# Recognition of a DUF4258 protein by a nanobody

The surface this nanobody covers on the DUF4258 domain-containing protein from Actinomycetota is a patch of β-strands bordered by loops and helices. Hydrophobic side chains lie among both basic and acidic ones. All structures and binding effects described here are model predictions, and experiments might show something different.

Target sequence: MTADYNFTVAGLRRVLSRDLSPAAVWQVLGSDRRVIRRADPYVLVIGISDTGDYLAVLVQPAGEDDGEDLGWDVVDARPLDEQEREAFNKITGRTP

Starting nanobody: EVQLVESGGGLVQAGGSLRLSCVASGITLSDYLLAWYRQPPGNERDWVATILDSRTHYADSVKGRFTVSRDNAKNTLYLQMNSLEPEDTATYYCWDVLFDIWGQGTLVTVSS

Here is the predicted structure of the unmutated complex.
């Protein structure tokens, strides 16, 4: 099932300040080719948008409100540099 | 080549302090998600602290005693450890989450 993602106010501000579109962030979060790492207190999601942009997206579980399907808060996102893209491609088993 | 090198470990008496350093090469420490972990002898690696941009987070067991900080000019991450206890004895590692690269570690031994 799809997880629910929502930007925090600060997270959206960070994304927009980097000239990233929220749509690209959603595409990475929904991608079948994403890499996910738990790096307390965050979860890092790395993937490629529909337009081919490599992004690192940081999420954490939304607060507790008791319906434990609260989904995830998107707290940051940024593009990958060249070395980071190479590492992602190696991890995901791509052939150049 | 991305490389992380920890230093500053050693033998210290309980109640003492140490400052660990992690020097990165091949990356800039500005916006990367970086963490300190430690592995006590014979145990699994435990989370200690995380820094993202200017925000810091700590495991409950070290909160108030340890401080993570960064010097961007030196491309270096620090862990200031105060009020050390024998339970803090471990090999301390820095971790670049994106690259999934660990340093070699620096041993901290806290004697009673």
């Amino acid at each position: 099932m799809t997880a629910d993602y929502n930007f925090t106010v600060a997270g959206l501000r960070r994304v927009l300040s980097r000239d990233l579109s929220p749509a690209a962030v959603w595409q990475v979060l929904g991608s079948d080719r994403r890499v996910i790492r738990r790096a307390d207190p965050y979860v890092l999601v790395i993937g490629i948008s529909d337009t081919g942009d490599y992004l690192a997206v940081l999420v954490q579980p939304a607060g507790e409100d008791d319906g434990e399907d609260l989904g995830w808060d998107v707290v940051d996102a940024r593009p990958l540099d060249e070395q980071e893209r190479e590492a992602f491609n190696k991890i995901t088993g791509r052939t150049p | 080549e991305v490389q992380l090198v920890e230093s500053g470990g050693g033998l210290v008496q309980a109640g003492g302090s140490l400052r660990l350093s992690c020097v990165a090469s091949g990356i800039t420490l500005s916006d990367y998600l970086l963490a300190w972990y430690r592995q006590p002898p014979g145990n699994e690696r435990d989370w200690v602290a995380t820094i993202l941009d200017s925000r810091t987070h700590y495991a409950d067991s070290v909160k108030g005693r340890f401080t993570v900080s960064r010097d961007n000019a030196k491309n270096t991450l620090y862990l200031q450890m105060n009020s050390l206890e024998p339970e803090d004895t471990a090999t301390y590692y820095c971790w670049d989450v994106l690259f999934d690269i660990w340093g070699q570690g620096t041993l901290v031994t806290v004697s009673s």

Residues are numbered sequentially along each chain, without an antibody numbering scheme. Initially, the nanobody's CDR1 touches target A39, Y42 and R78, CDR2 sits against the D40–Y42 loop, and CDR3 runs past R37 toward the helix carrying E84. All mutations are in the nanobody, and each variant is compared with the parent sequence, the best design up to that point.

## 1. L52Y

Predicted binding is improved by L52Y. In CDR2, leucine rests against target Y42 and L58. Tyrosine keeps these contacts and also reaches target D76, forming a hydrogen bond. The gain plausibly comes from a ring that suits the hydrophobic surface and a hydroxyl that suits its acidic edge. This variant becomes the parent sequence.

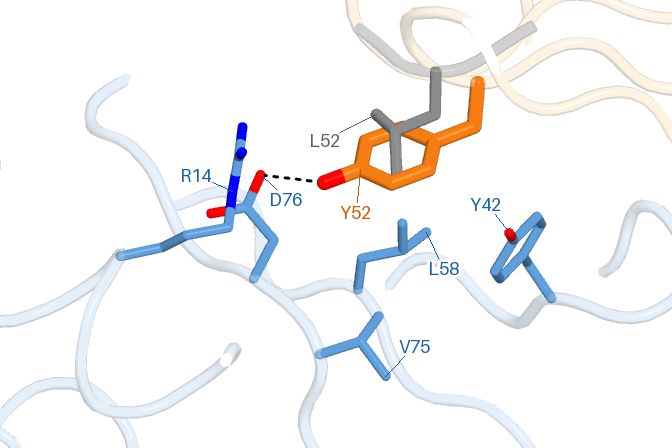
L52Y is shown with the old side chain in gray, the new one in orange, and target residues including Y42, L58 and D76 in blue. Here and below, any dashes link polar atoms that lie close in one sampled model; a bond that most other predictions lack is treated as absent in the text.

## 2. Y52L + H57N

With Y52L + H57N, the modelled interface deteriorates. Restoring leucine gives up the bond to target D76. Asparagine at 57, also in CDR2, still hydrogen-bonds to target Y42 but lacks histidine's packing against it. Given variant 1, the reversal at 52 is the likelier cause, and the parent sequence stays.

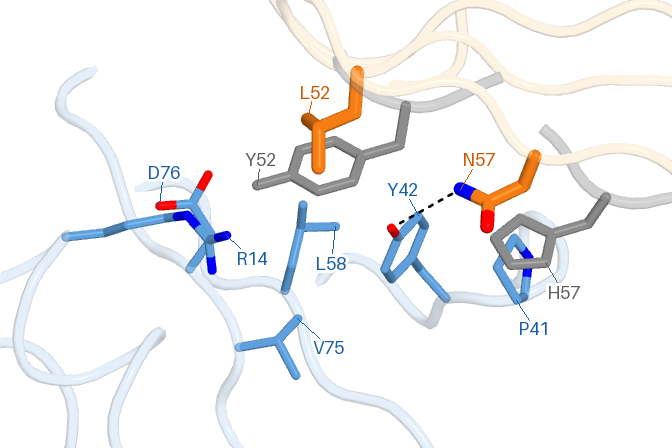
Y52L + H57N is shown with target P41, Y42, L58 and D76.

## 3. T50G

T50G is strongly disfavored by the calculation. The CDR2 threonine hydrogen-bonds to the backbone of target D40 and leans on Y42. Glycine has no side chain for either role and makes the backbone more flexible. No reliable binding arrangement emerges, which suggests that threonine helps seat the nanobody.

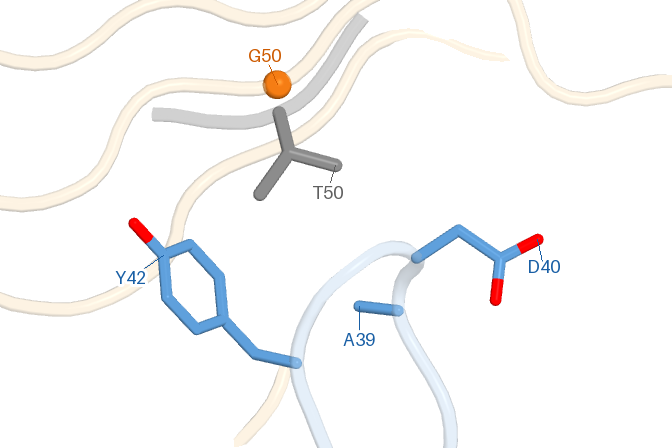
T50G is shown with target A39, D40 and Y42.

## 4. L33F + Y52M

The predicted effect of L33F + Y52M is strongly negative, and the model cannot place the nanobody with confidence. In the parent sequence, L33 of CDR1 fits against target A39, Y42 and L58, a space that phenylalanine may crowd. Methionine at 52 lacks the hydroxyl that bonds to target D76. Either change could be responsible.

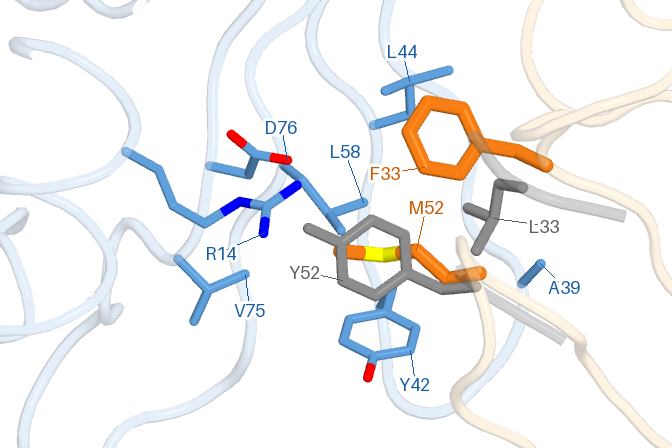
L33F + Y52M is overlaid on the parent's pose, with target A39, Y42, L58 and D76.

## 5. D53R + F99L

D53R + F99L makes the modelled interaction stronger. In CDR2, aspartate only grazes target R14, whereas arginine forms a salt bridge with D76, despite lying near the like charges of R14 and R18. In CDR3, leucine keeps phenylalanine's contact with target E84 but leaves Q83 and A87. Nanobody Y32 and L98 also gain contacts with target A56.

The salt bridge is an attractive explanation, although neither mutation is tested alone. Both are carried forward.

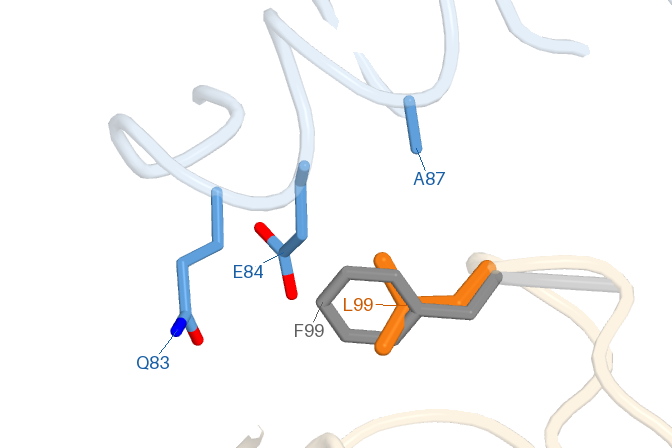
F99L is shown with target Q83, E84 and A87.

## 6. D100T

Predicted binding is reduced by D100T. The CDR3 aspartate forms a salt bridge with target R37, which threonine replaces with a hydrogen bond. Nanobody V97 and L98 also lose their backbone hydrogen bonds to R37, so the short, branched side chain may disturb how the whole loop sits.

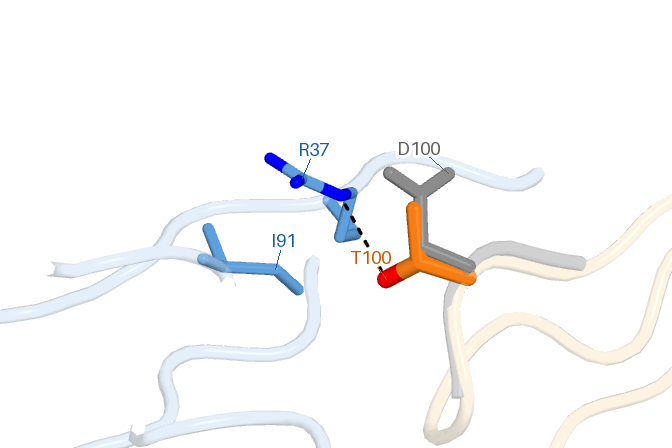
D100T is shown with target R37 and I91.

## 7. L33I + A35I

The calculation disfavors L33I + A35I. Isoleucine at 33 keeps target A39 and L58 but loses Y42, as does nanobody T50. Isoleucine at 35 presses on target A39, which alanine hardly reaches. The extra contact apparently does not offset the poorer fit around Y42, though the mutations cannot be judged separately.

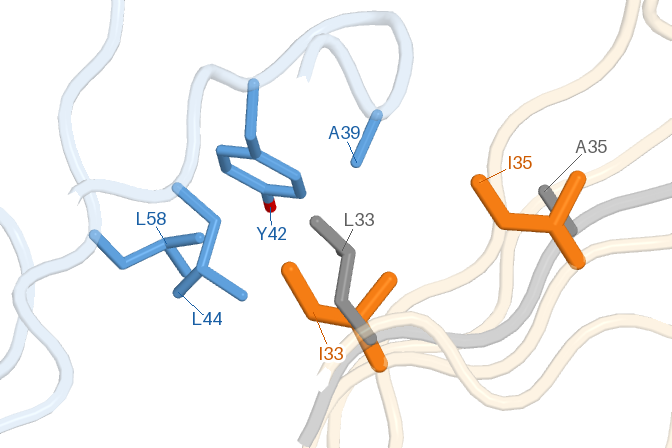
L33I + A35I is shown with target A39, Y42, L44 and L58.

## 8. Y32F + L33S

Y32F + L33S weakens the modelled interaction. Phenylalanine covers the same CDR1 footprint as tyrosine, across target L44, A56, L58, D76 and R78, but loses the hydrogen bonds to the backbone of A56, D76 and A77. Serine at 33 gives up nearly all of leucine's hydrophobic contact. Both losses could contribute.

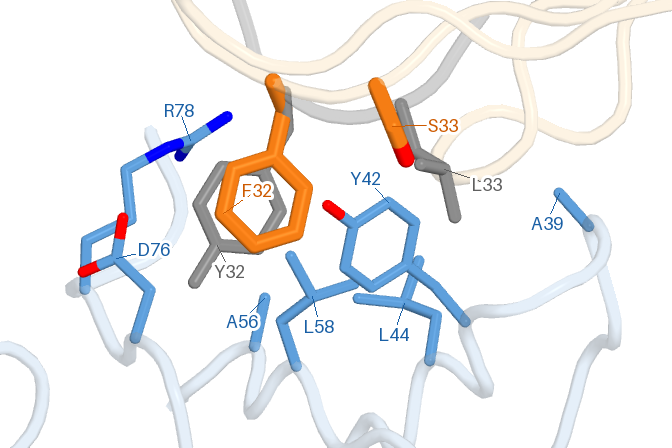
Y32F + L33S is shown with target Y42, L44, A56, L58, D76 and R78.

## 9. R55K + H57N

Predicted binding is essentially unchanged by R55K + H57N. In CDR2, lysine avoids arginine's close approach to the positively charged target R14 and merely brushes Y42. Asparagine keeps target P41 but loses histidine's interactions with Y42. Either these contacts matter little or the effects cancel. The parent sequence is retained.

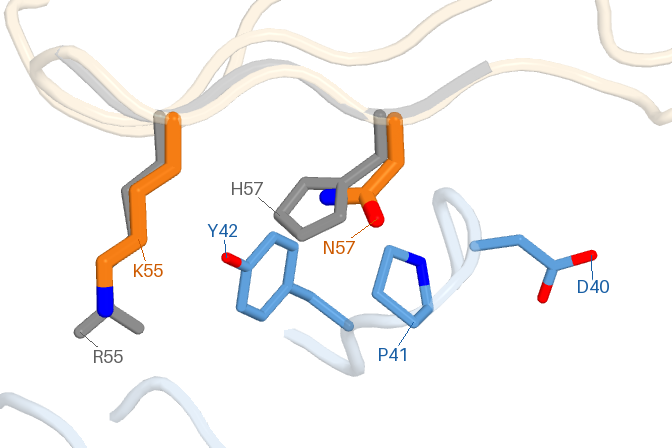
R55K + H57N is shown with target D40, P41 and Y42.

## 10. H57N + L99V

H57N + L99V has a roughly neutral predicted effect. Asparagine again touches only target P41, while valine, like leucine, lies against target E84. Together with variant 9, this suggests that histidine at 57 is dispensable. Position 99 appears to tolerate a smaller aliphatic group. Neither mutation is kept.

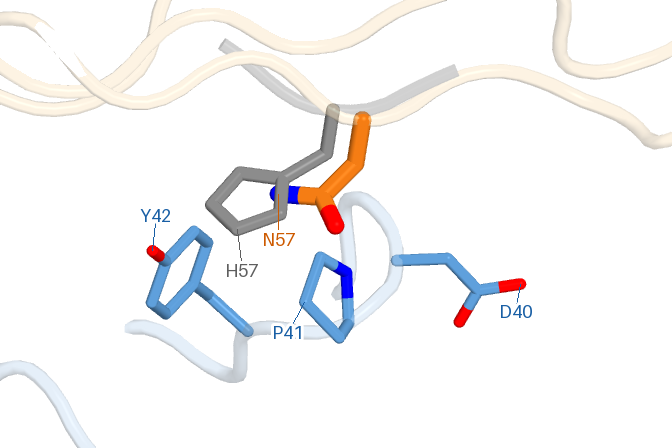
H57N is shown with target D40, P41 and Y42.

## 11. T50Y

The modelled interface deteriorates sharply with T50Y. Tyrosine loses the hydrogen bond to the backbone of target D40 and only skims A39 through Y42. Nanobody L33, W47 and Y52 lose contacts too, as if the ring pushed the surfaces apart. With both glycine and tyrosine faring badly, this site seems to need a compact hydrogen-bonding side chain.

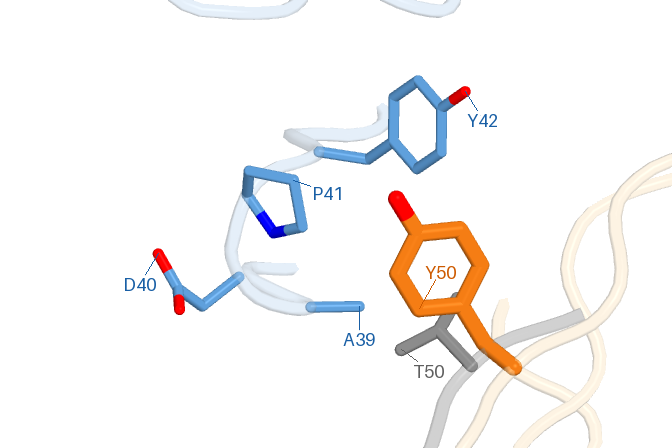
T50Y is shown with target A39, D40, P41 and Y42.

## 12. D100L

D100L greatly reduces predicted binding. Leucine touches target R37 and I91 but offers the arginine no polar partner. Farther away, nanobody G26 and Y32 lose hydrogen bonds to the target. The penalty exceeds that of threonine, consistent with a preference for polarity beside R37.

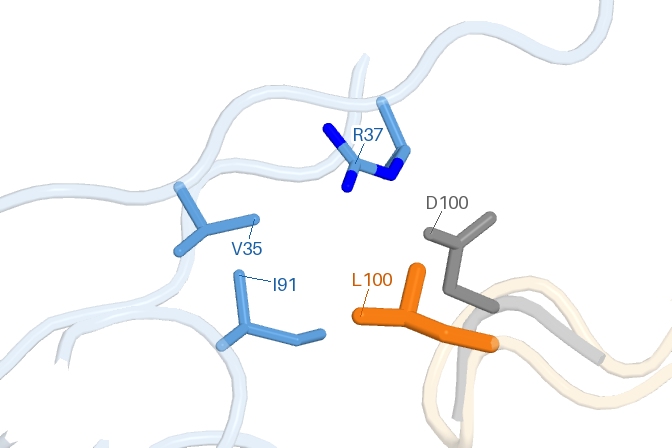
D100L is shown with target V35, R37 and I91.

## 13. Y32R + L99K

Y32R + L99K is favored by the calculation. Arginine abandons tyrosine's broad packing and hydrogen bonds, and forms a salt bridge with target E84 despite the nearby positive charge of R78. Lysine keeps leucine's contact with E84, adds salt bridges to target D81 and E84, and hydrogen-bonds to Q83.

Charge pairing with this acidic patch seems to outweigh the losses, which include the salt bridge from nanobody D31 to target R78. The credit cannot be divided between the mutations, and both enter the parent sequence.

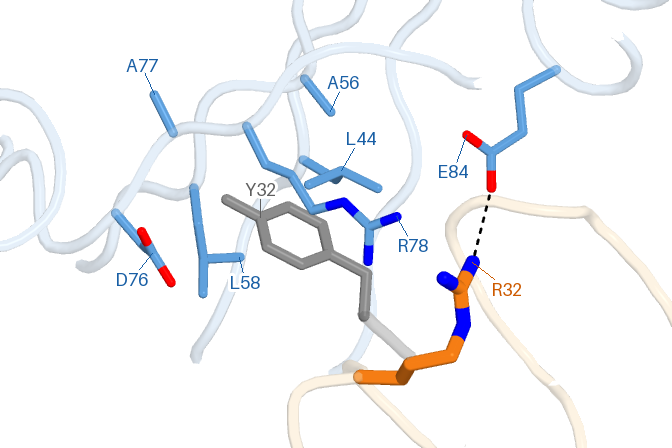
Y32R is shown with target L44, A56, L58, D76, R78 and E84.

## 14. D31Y + L98N

For D31Y + L98N, the predicted effect is negative. Neither residue at CDR1 position 31 makes a lasting target contact. Asparagine at 98 keeps the backbone bond to target R37 and the contact with L44, and reaches R78, but loses I46, A56 and E84. The salt bridges of nanobody R32 and D100 also disappear. A polar amide in leucine's largely hydrophobic site is the likelier cause, though it is not isolated.

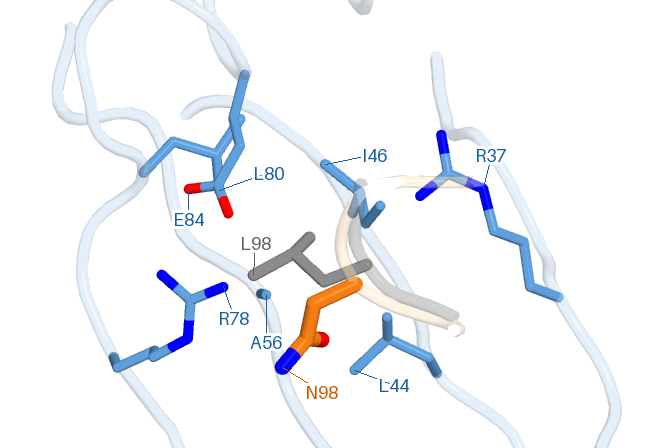
L98N is shown with target R37, L44, I46, A56, R78 and E84.

## 15. L33A + R53E

The modelled interaction gets much weaker with L33A + R53E, and no dependable complex is predicted. Alanine removes most of the side chain that meets target Y42. Glutamate might suit target R14 and R18, but it puts a negative charge where arginine pairs with D76. Lost packing, repulsion or both may account for the result.

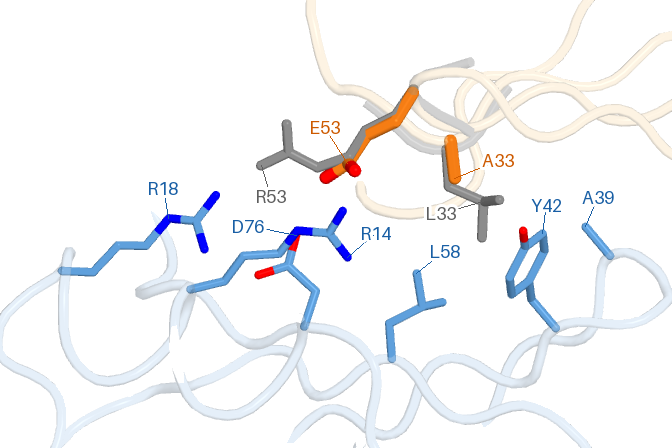
L33A + R53E is overlaid on the parent's pose, with target R14, R18, Y42 and D76.

## 16. W95F + D100N

W95F + D100N leaves predicted binding about where it was. In CDR3, phenylalanine loses tryptophan's contact with target R37, while asparagine stays against R37 without a salt bridge. That bridge therefore seems dispensable in this background. Unlike threonine or leucine, asparagine preserves both the shape and the polarity of aspartate, which may explain the tolerance. The parent sequence stands.

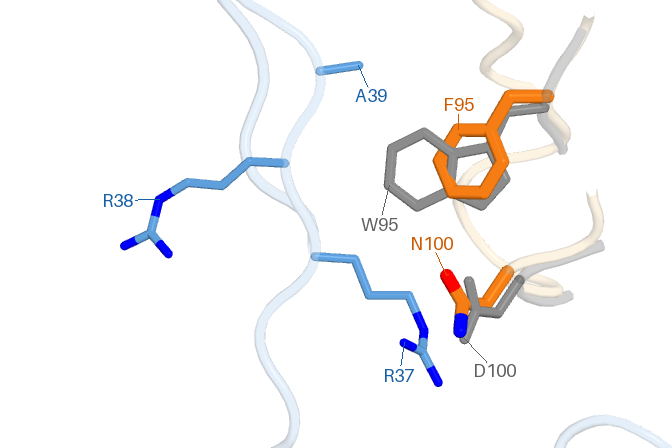
W95F + D100N is shown with target R37, R38 and A39.

## 17. W95H

The calculation finds little difference with W95H. Histidine makes no persistent target contact, and nanobody V97 loses its backbone bond to target R37, while nanobody L33 gains contact with target L44. As in variant 16, tryptophan's contact with R37 appears to contribute little. The mutation is not adopted.

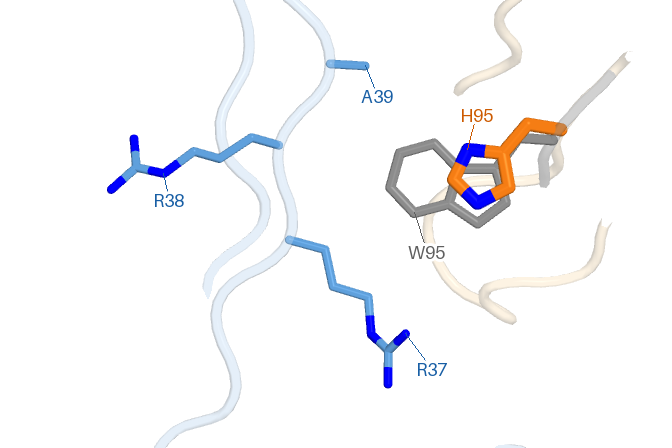
W95H is shown with target R37, R38 and A39.

## What this target asks of a binder

The best design is variant 13, which carries Y32R + L52Y + D53R + F99K relative to the start. Its predicted binding is much improved, and its interface is modelled with confidence.

Final nanobody: EVQLVESGGGLVQAGGSLRLSCVASGITLSDRLLAWYRQPPGNERDWVATIYRSRTHYADSVKGRFTVSRDNAKNTLYLQMNSLEPEDTATYYCWDVLKDIWGQGTLVTVSS

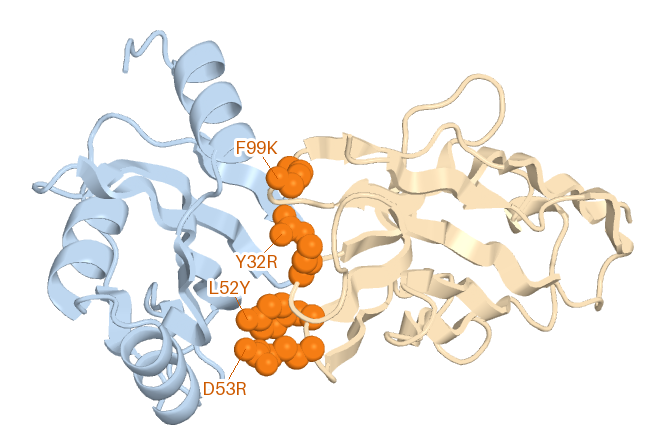
The final complex is shown with the target in pale blue, the nanobody in pale orange, and side chains that differ from the start as orange spheres.

The predictions favor a closely fitted core flanked by partners for the target's acidic groups. In the core, nanobody T50 supplies a compact hydrogen-bonding group for the backbone of target D40, and nanobody Y52 links the Y42 and L58 surface to D76. Leucine is favored at 33, against target Y42, and at 98, against L44, I46 and A56, although both were changed only in combinations.

On the flanks, the calculations favor positive side chains: R53 facing target D76, and R32 and K99 facing the patch around D81 and E84. These too were introduced alongside other mutations. Position 100, beside target R37, appears to suit aspartate or asparagine, while 55, 57 and 95 tolerate the substitutions tried.

The predictions argue against removing or greatly enlarging the side chain at 50, dropping the tyrosine at 52, or placing threonine or especially leucine at 100. With less certainty, they also discourage reshaping 33, making 98 polar, or returning an acid to 53.